User: The target is the PRC barrel domain of ribosome maturation factor RimM from Clostridium novyi.

Its sequence: EDCYYEADIVGCTVYDENEKQLGNIDEIIHTGSNDVYWIKGPNELLIPAIKSVIVDIDVNNKKIIIKPLEVW

My starting design, an 82-residue minibinder: SRMALFRALKLAVQAFDEADVIANGNRFEENKRELKRNYESSSSVDELFDKIKGLIEESRKFFSPDVIELLEAIYEKMKKLV

Folding the sequences together gives this model.
Amino acid sequence: EDCYYEADIVGCTVYDENEKQLGNIDEIIHTGSNDVYWIKGPNELLIPAIKSVIVDIDVNNKKIIIKPLEVW
Amino acid sequence: SRMALFRALKLAVQAFDEADVIANGNRFEENKRELKRNYESSSSVDELFDKIKGLIEESRKFFSPDVIELLEAIYEKMKKLV
Repeated sequence: EDCYYEADIVGCTVYDENEKQLGNIDEIIHTGSNDVYWIKGPNELLIPAIKSVIVDIDVNNKKIIIKPLEVW
Repeated sequence: SRMALFRALKLAVQAFDEADVIANGNRFEENKRELKRNYESSSSVDELFDKIKGLIEESRKFFSPDVIELLEAIYEKMKKLV
């Protein structure tokens, strides 16, 4: 099942696919169709919670892996 | 505050990249280039946010209502963060 409770997601540590730690989920912004994860870390990230971005969610280990983001 | 402007640009680029993926299954450079021009031509954060809002409004003819809703939610959060 792909549905997760907010409490399962908030507080998760977020990594990119290269195991670089990006921060932690601080808040979920709910929209009608797509949630947005606010990731608090060295840089703040606002990431749509969609399959093209979210590689893996491991609620038991409080770990989320996302695809690398464009860097400026 | 060029740092605040750059932070807003980075977040906006992320948002539009993801909107393109949701709507079209791919990332396109057109919105990214427009956002960069808006950043370069803005002297204040308020000016840049006005231009980002304008781009979202122009995008209503290309994106579905739920993609626009996502962009608007991110836009409002960006204003509070920056």

What is the site like?

Reply: It spans strands and loops. Target residues I29, V36, W38 and L46 offer hydrophobic surface, alongside acidic D26, E27 and E44, a loop from T31 to N34, and a tail from L69 to W72. All structures and binding effects here are computed predictions, not laboratory measurements.

User: Binder K36, in helix 2, rests against target W72, while M78, in helix 4, has no steady contact. Does K36G with M78R reduce binding?

Reply: Yes, predicted binding falls sharply, and no reliable pose emerges. Glycine may remove the tryptophan contact and loosen the helix, but the two mutations cannot be judged separately. The start remains the incumbent, meaning the best design so far, on which each variant is built.

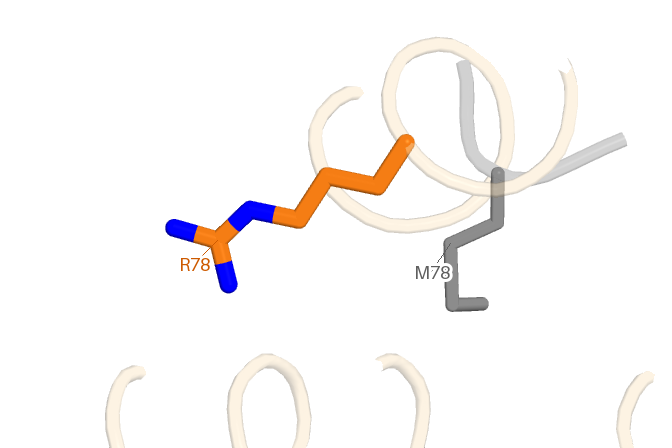
Close-up of M78R, with the old side chain gray, the new one orange and target residues, wherever drawn, blue. In every panel, a dashed line is a polar contact in that particular model; only those that persist from model to model count as bonds in the text.

User: Thinking about K10M in helix 1, where the lysine hydrogen-bonds to target N43 and touches W72. Worth it?

Reply: Probably not; binding is predicted to fall. The binder's placement becomes uncertain, perhaps because methionine cannot replace that hydrogen bond.

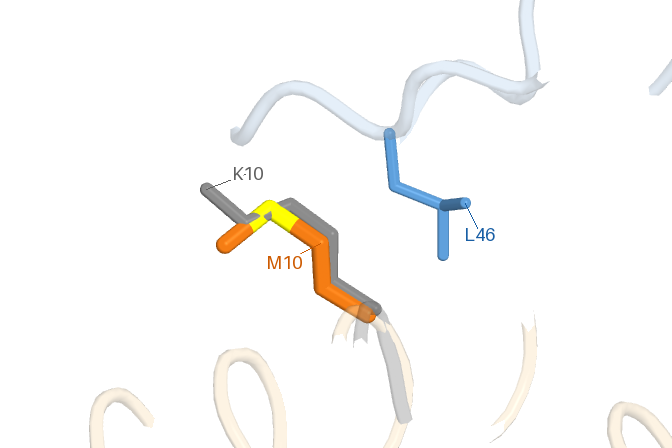
K10M with target L46.

User: Binder Q14, in helix 1, touches target L45. K77, in helix 4, forms a salt bridge with target E27 and lies against I29 and W38. Would the Q14M, K77V variant bind weaker than the incumbent, or stronger?

Reply: Probably neither; the predictions are roughly equal, so the incumbent stays. M14 still touches target L45, while V77 loses the salt bridge and meets target I29, W38 and L46. Hydrophobic packing may offset the lost charge pair.

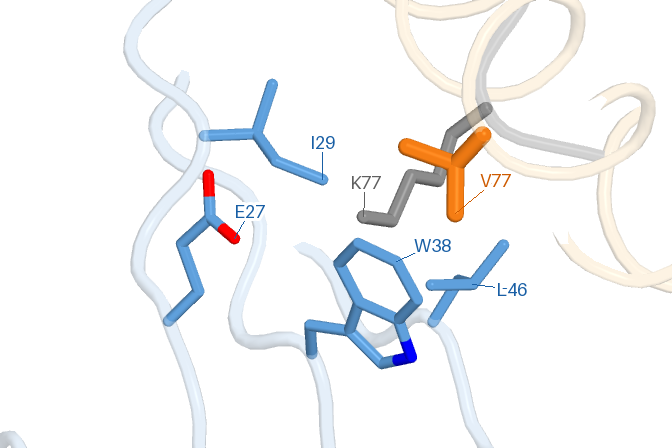
K77V with target E27, I29, W38 and L46.

User: In helix 4, L70 contacts target N34 and V36, and L81 contacts target W38. Does L70V with L81K reduce binding?

Reply: No, it increases predicted binding, and both mutations carry forward. V70 sits against target T31 and N34. K81 keeps the contact with target W38 and adds salt bridges to D26 and E27, despite lying near the target's positive K40. Those bridges plausibly help, though neither mutation is tested alone.

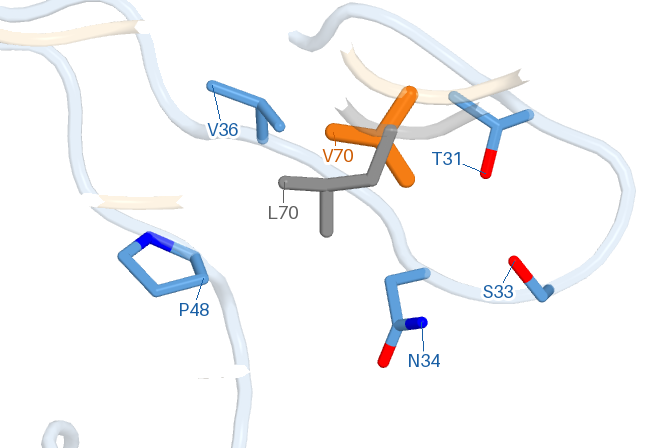
L70V with target T31, S33, N34, V36 and P48.

User: Thinking about R7M in helix 1. The arginine forms a salt bridge with target E44 but sits near target K40. Worth it?

Reply: Probably not; weaker binding is expected, with no dependable pose. The salt bridge seems to be worth more than relief from the nearby like charge.

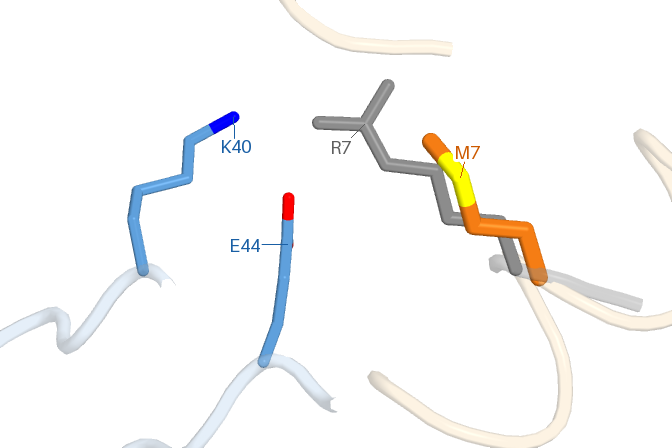
R7M with target K40 and E44.

User: Binder Q14 now hydrogen-bonds to the backbone of target E44 and L46 and touches L45 and L46. D66, in helix 4, grazes target S33. Would the Q14I, D66N variant bind weaker or stronger?

Reply: Weaker, the prediction suggests. The pose shifts: I14 meets target W72, N66 makes a backbone hydrogen bond with target S33, and binder R7 loses its salt bridge. Isoleucine's short, branched, nonpolar side chain may fit poorly where glutamine reaches the backbone, though D66N could contribute.

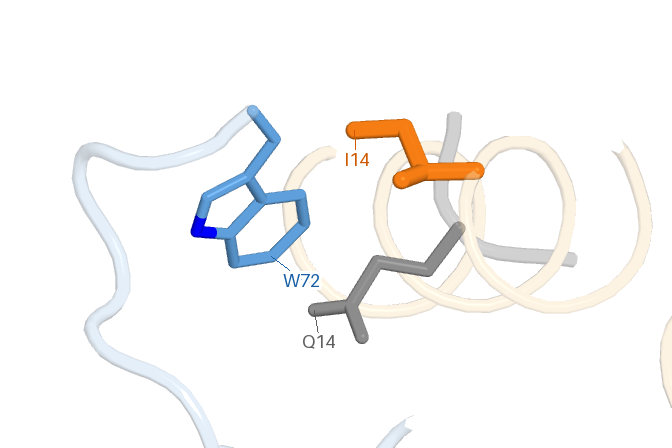
Q14I with target W72.

User: Binder L11, in helix 1, nestles against target W38, E44 and L46. Does L11D reduce binding?

Reply: Yes, it reduces predicted binding. The binder shifts, putting D11 against target I47 and L69 and breaking binder R7's salt bridge. A carboxylate is probably too costly to bury in leucine's largely hydrophobic spot.

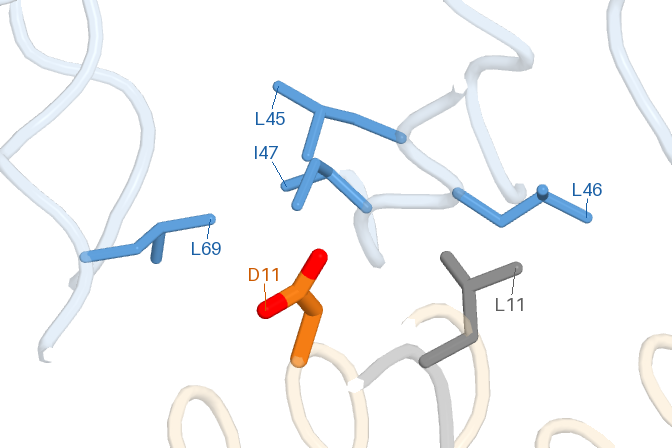
L11D with target L45, L46, I47 and L69.

User: Thinking about M78Y. In the incumbent, this methionine touches target W38. Worth it?

Reply: Probably not; computed binding drops, and the pose is too uncertain to assign contacts. A rigid ring may not fit where flexible methionine does.

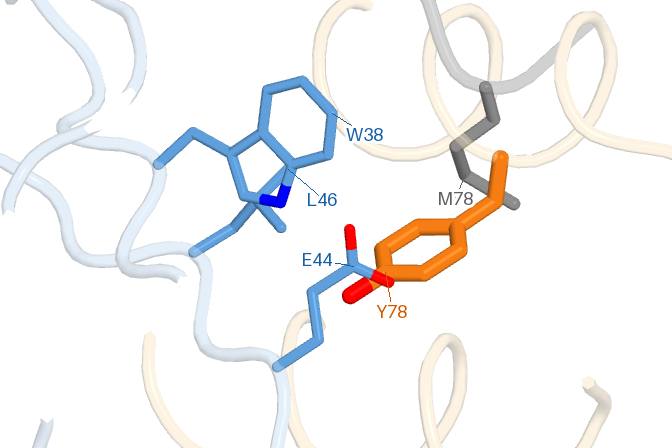
M78Y with target W38, E44 and L46.

User: Binder R7 pairs with target E44, and L11 touches target W38, E44 and L46. Would the R7I, L11M variant bind weaker or stronger?

Reply: Weaker, by prediction. In a shifted pose, I7 only brushes target N43, E44 and L45, while M11 moves to target L45, L69 and V71. Binder Q14 loses its hydrogen bonds to the target backbone. Losing the salt bridge could explain this, as with R7M, but L11M's share is unknown.

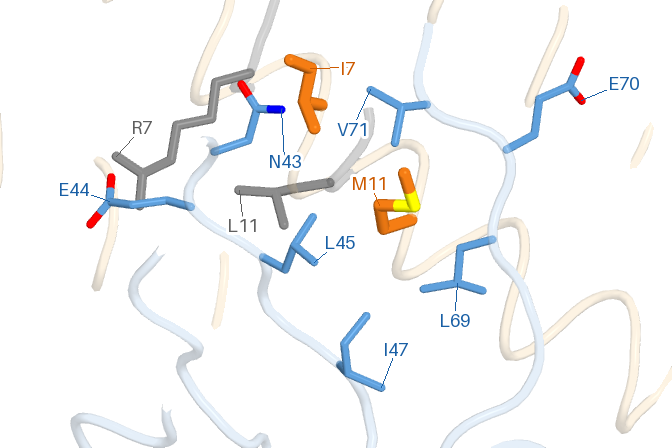
R7I and L11M with target N43, E44, L45, L69 and V71.

User: Thinking about L9M with V70N. L9, in helix 1, currently has no steady contact, and V70 touches target T31 and N34. Worth it?

Reply: Probably not; binding is predicted to fall, with no clear placement. Asparagine is polar and a poor helix former, so it may sit badly against that loop, but its effect is not isolated.

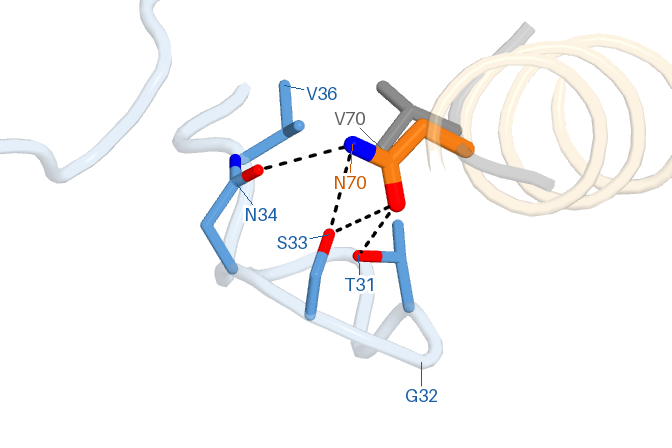
V70N with target T31, G32, S33, N34 and V36.

User: Binder A73, in helix 4, only just reaches target I29 and T31. Does A73Q reduce binding?

Reply: Yes, the predicted loss is large, and no trustworthy pose remains. Alanine's small size probably lets the helix approach the target, leaving little room for glutamine.

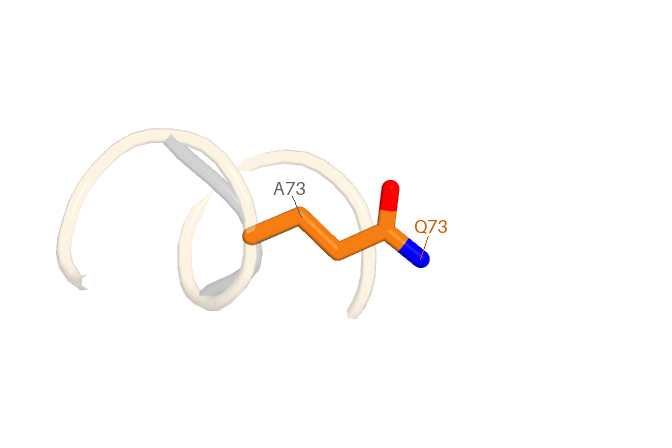
Close-up of A73Q.

User: Back to binder L11, against target W38, E44 and L46. Would the L11K variant bind weaker or stronger?

Reply: Much weaker, according to the prediction, and without a settled pose. Both charges fare poorly here, which suggests a need for hydrophobic packing even with target E44 nearby.

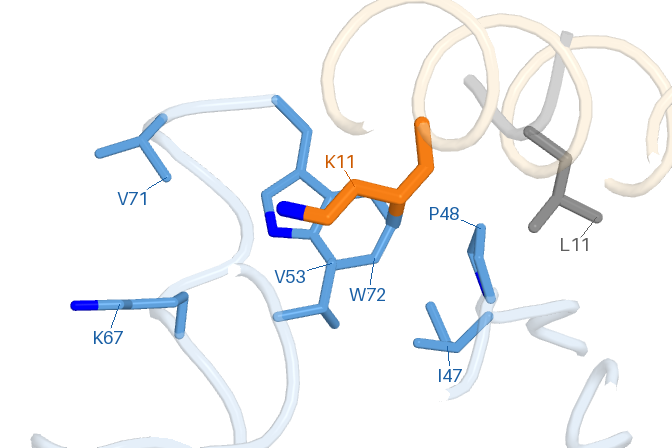
L11K with target I47, P48, V53, K67, V71 and W72.

User: Thinking about I74Q in helix 4, where isoleucine leans on target V36. Worth it?

Reply: Probably not; binding is expected to weaken. The binder adopts a different pose in which Q74 has no steady target contact. An amide is likely a poor partner for the target's valine.

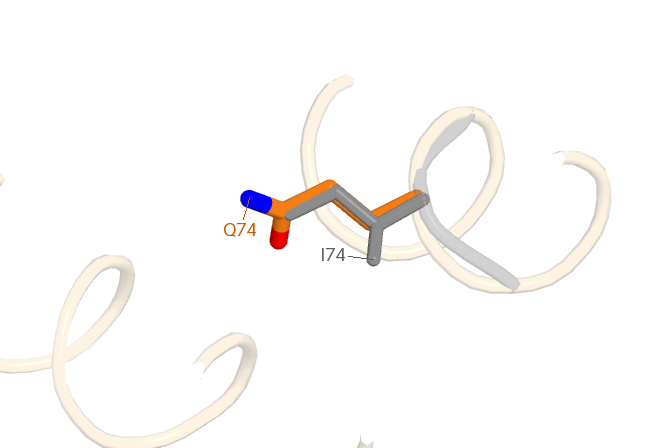
Close-up of I74Q.

User: With binder D66 grazing target S33 and I74 on target V36, does D66R with I74W reduce binding?

Reply: Yes, modelled binding drops steeply, and the binder cannot be placed reliably. Tryptophan is hydrophobic but may be too bulky here. The charge reversal at binder position 66 could also matter.

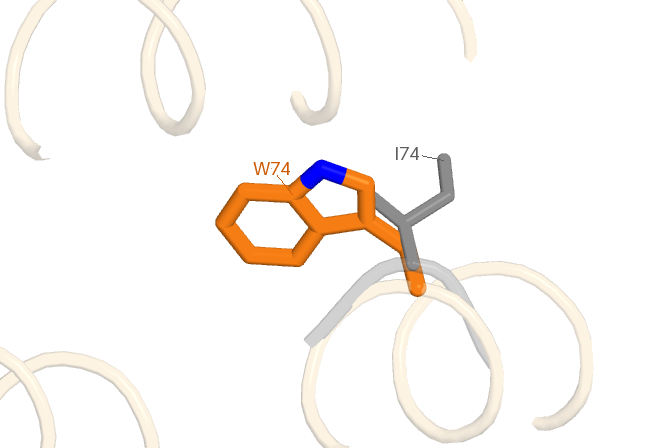
Close-up of I74W.

User: Binder R7 pairs with target E44, while K10 now only skims target N43 and W72. Would the R7P, K10E variant bind weaker or stronger?

Reply: Far weaker is the prediction, with no convincing pose. Proline removes the salt bridge and may distort helix 1, while glutamate brings negative charge toward an acidic target. Either or both could be responsible.

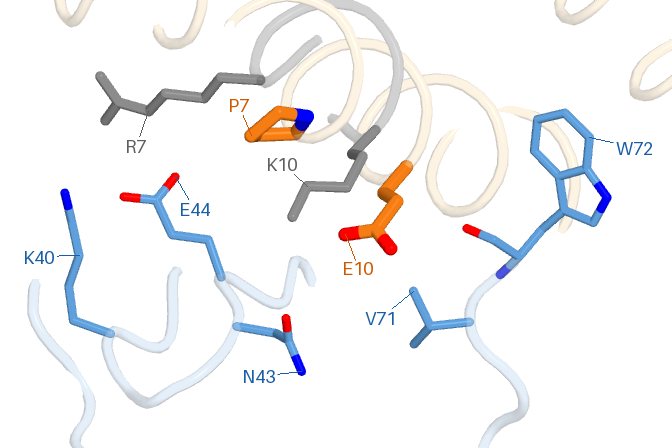
R7P and K10E with target K40, N43, E44, V71 and W72.

User: Binder Q14 hydrogen-bonds to the backbone of target E44 and L46. Does Q14T alone reduce binding?

Reply: Yes, it greatly reduces predicted binding and leaves the pose unresolved. Threonine is probably too short to make glutamine's contacts. Isoleucine, also branched near the backbone, appears in a losing variant, while methionine appears in a neutral one made from the start. Reach and shape may therefore matter alongside hydrogen bonding.

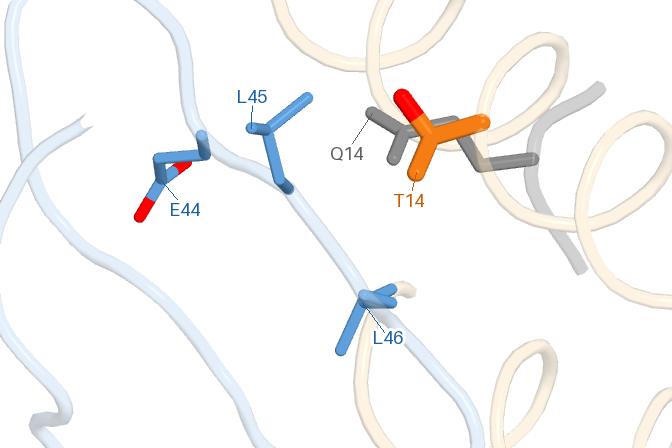
Q14T with target E44, L45 and L46.

User: Thinking about E18I in helix 1. The glutamate lies against target L46, I47 and P48 and hydrogen-bonds to the I47 backbone. Worth it?

Reply: Probably, yes. A large gain in binding is predicted, and this becomes the incumbent. I18 fits against target V36, L46 and P48, while binder V21 gains contact with target W72 and binder A73 with target T31. Covering this hydrophobic patch without burying a charge likely outweighs the lost hydrogen bond.

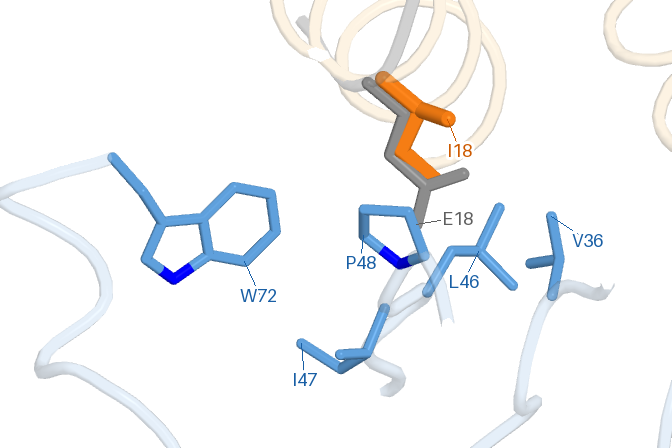
E18I with target V36, L46, I47, P48 and W72.

User: Binder N38, in helix 2, has no steady target contact. Would the N38H variant bind weaker or stronger?

Reply: Probably neither; computed binding is about equal, so the mutation is not kept. H38 makes no steady contact either, which may explain the tolerance. Binder D66 loses a backbone hydrogen bond with target S33 at no evident cost.

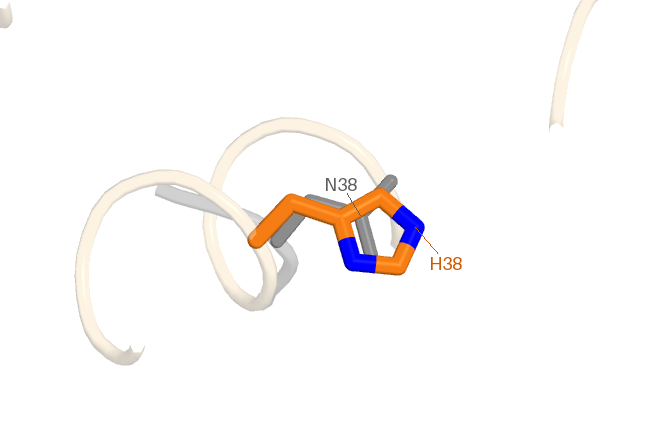
Close-up of N38H.

User: Binder D17, in helix 1, also lacks a steady target contact. Does D17R reduce binding?

Reply: No, it increases predicted binding and is kept. R17 lies along target L69 and V71 and hydrogen-bonds to the E70 backbone. Binder V13 gains contact with target W72 and binder F28 with target V71, though some contacts elsewhere lapse. Arginine probably reaches a tail that aspartate cannot, with a charge better suited to this acidic target.

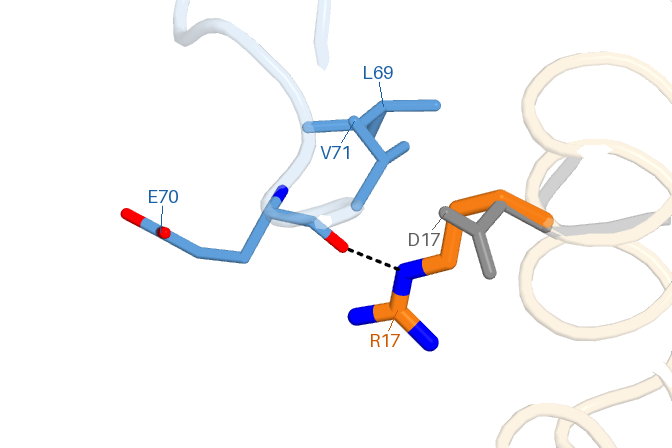
D17R with target L69, E70 and V71.

User: Which design is best overall?

Reply: The variant carrying D17R, E18I, L70V and L81K. It is predicted to bind far better than the start, with a confidently modelled interface.

Its sequence: SRMALFRALKLAVQAFRIADVIANGNRFEENKRELKRNYESSSSVDELFDKIKGLIEESRKFFSPDVIEVLEAIYEKMKKKV

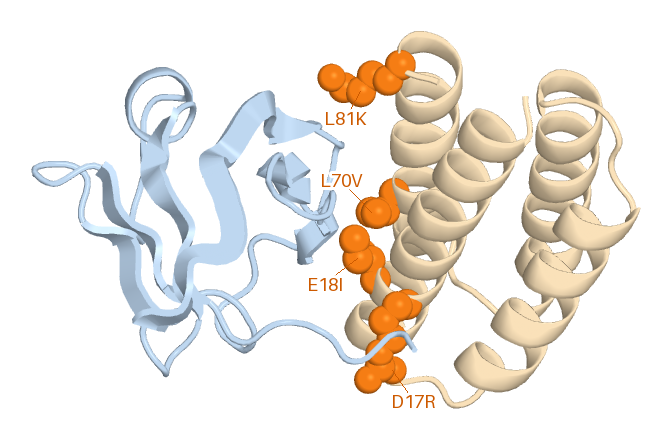
The whole final complex, with the target pale blue, the binder pale orange and side chains that differ from the start as orange spheres.

User: What does this target want from a binder?

Reply: The predictions favor a hydrophobic center supplied by helices 1 and 4. Binder L11, I18 and I74 together cover target V36, W38, L46 and P48, with flexible M78 beside them and small A73 allowing a close approach. Binder position 14 favors a long, unbranched side chain, with glutamine able to hydrogen-bond to the target backbone.

Around that center, they favor long, positive side chains: binder R7 at target E44, R17 along the target's tail, and K81 at target D26 and E27, although K81's benefit is seen only together with V70. Binder K77 also pairs with target E27 but appears replaceable, at least alongside Q14M. Binder L9, V13, K32 and K36 rest against target W72.

The predictions argue against charge at binder position 11, glutamate at 18, glutamine at 73 or 74, tyrosine at 78, short branched residues at 14, and giving up R7 or K10. Glycine at 36, asparagine at 70 and tryptophan at 74 also look risky, though each appears only with another mutation.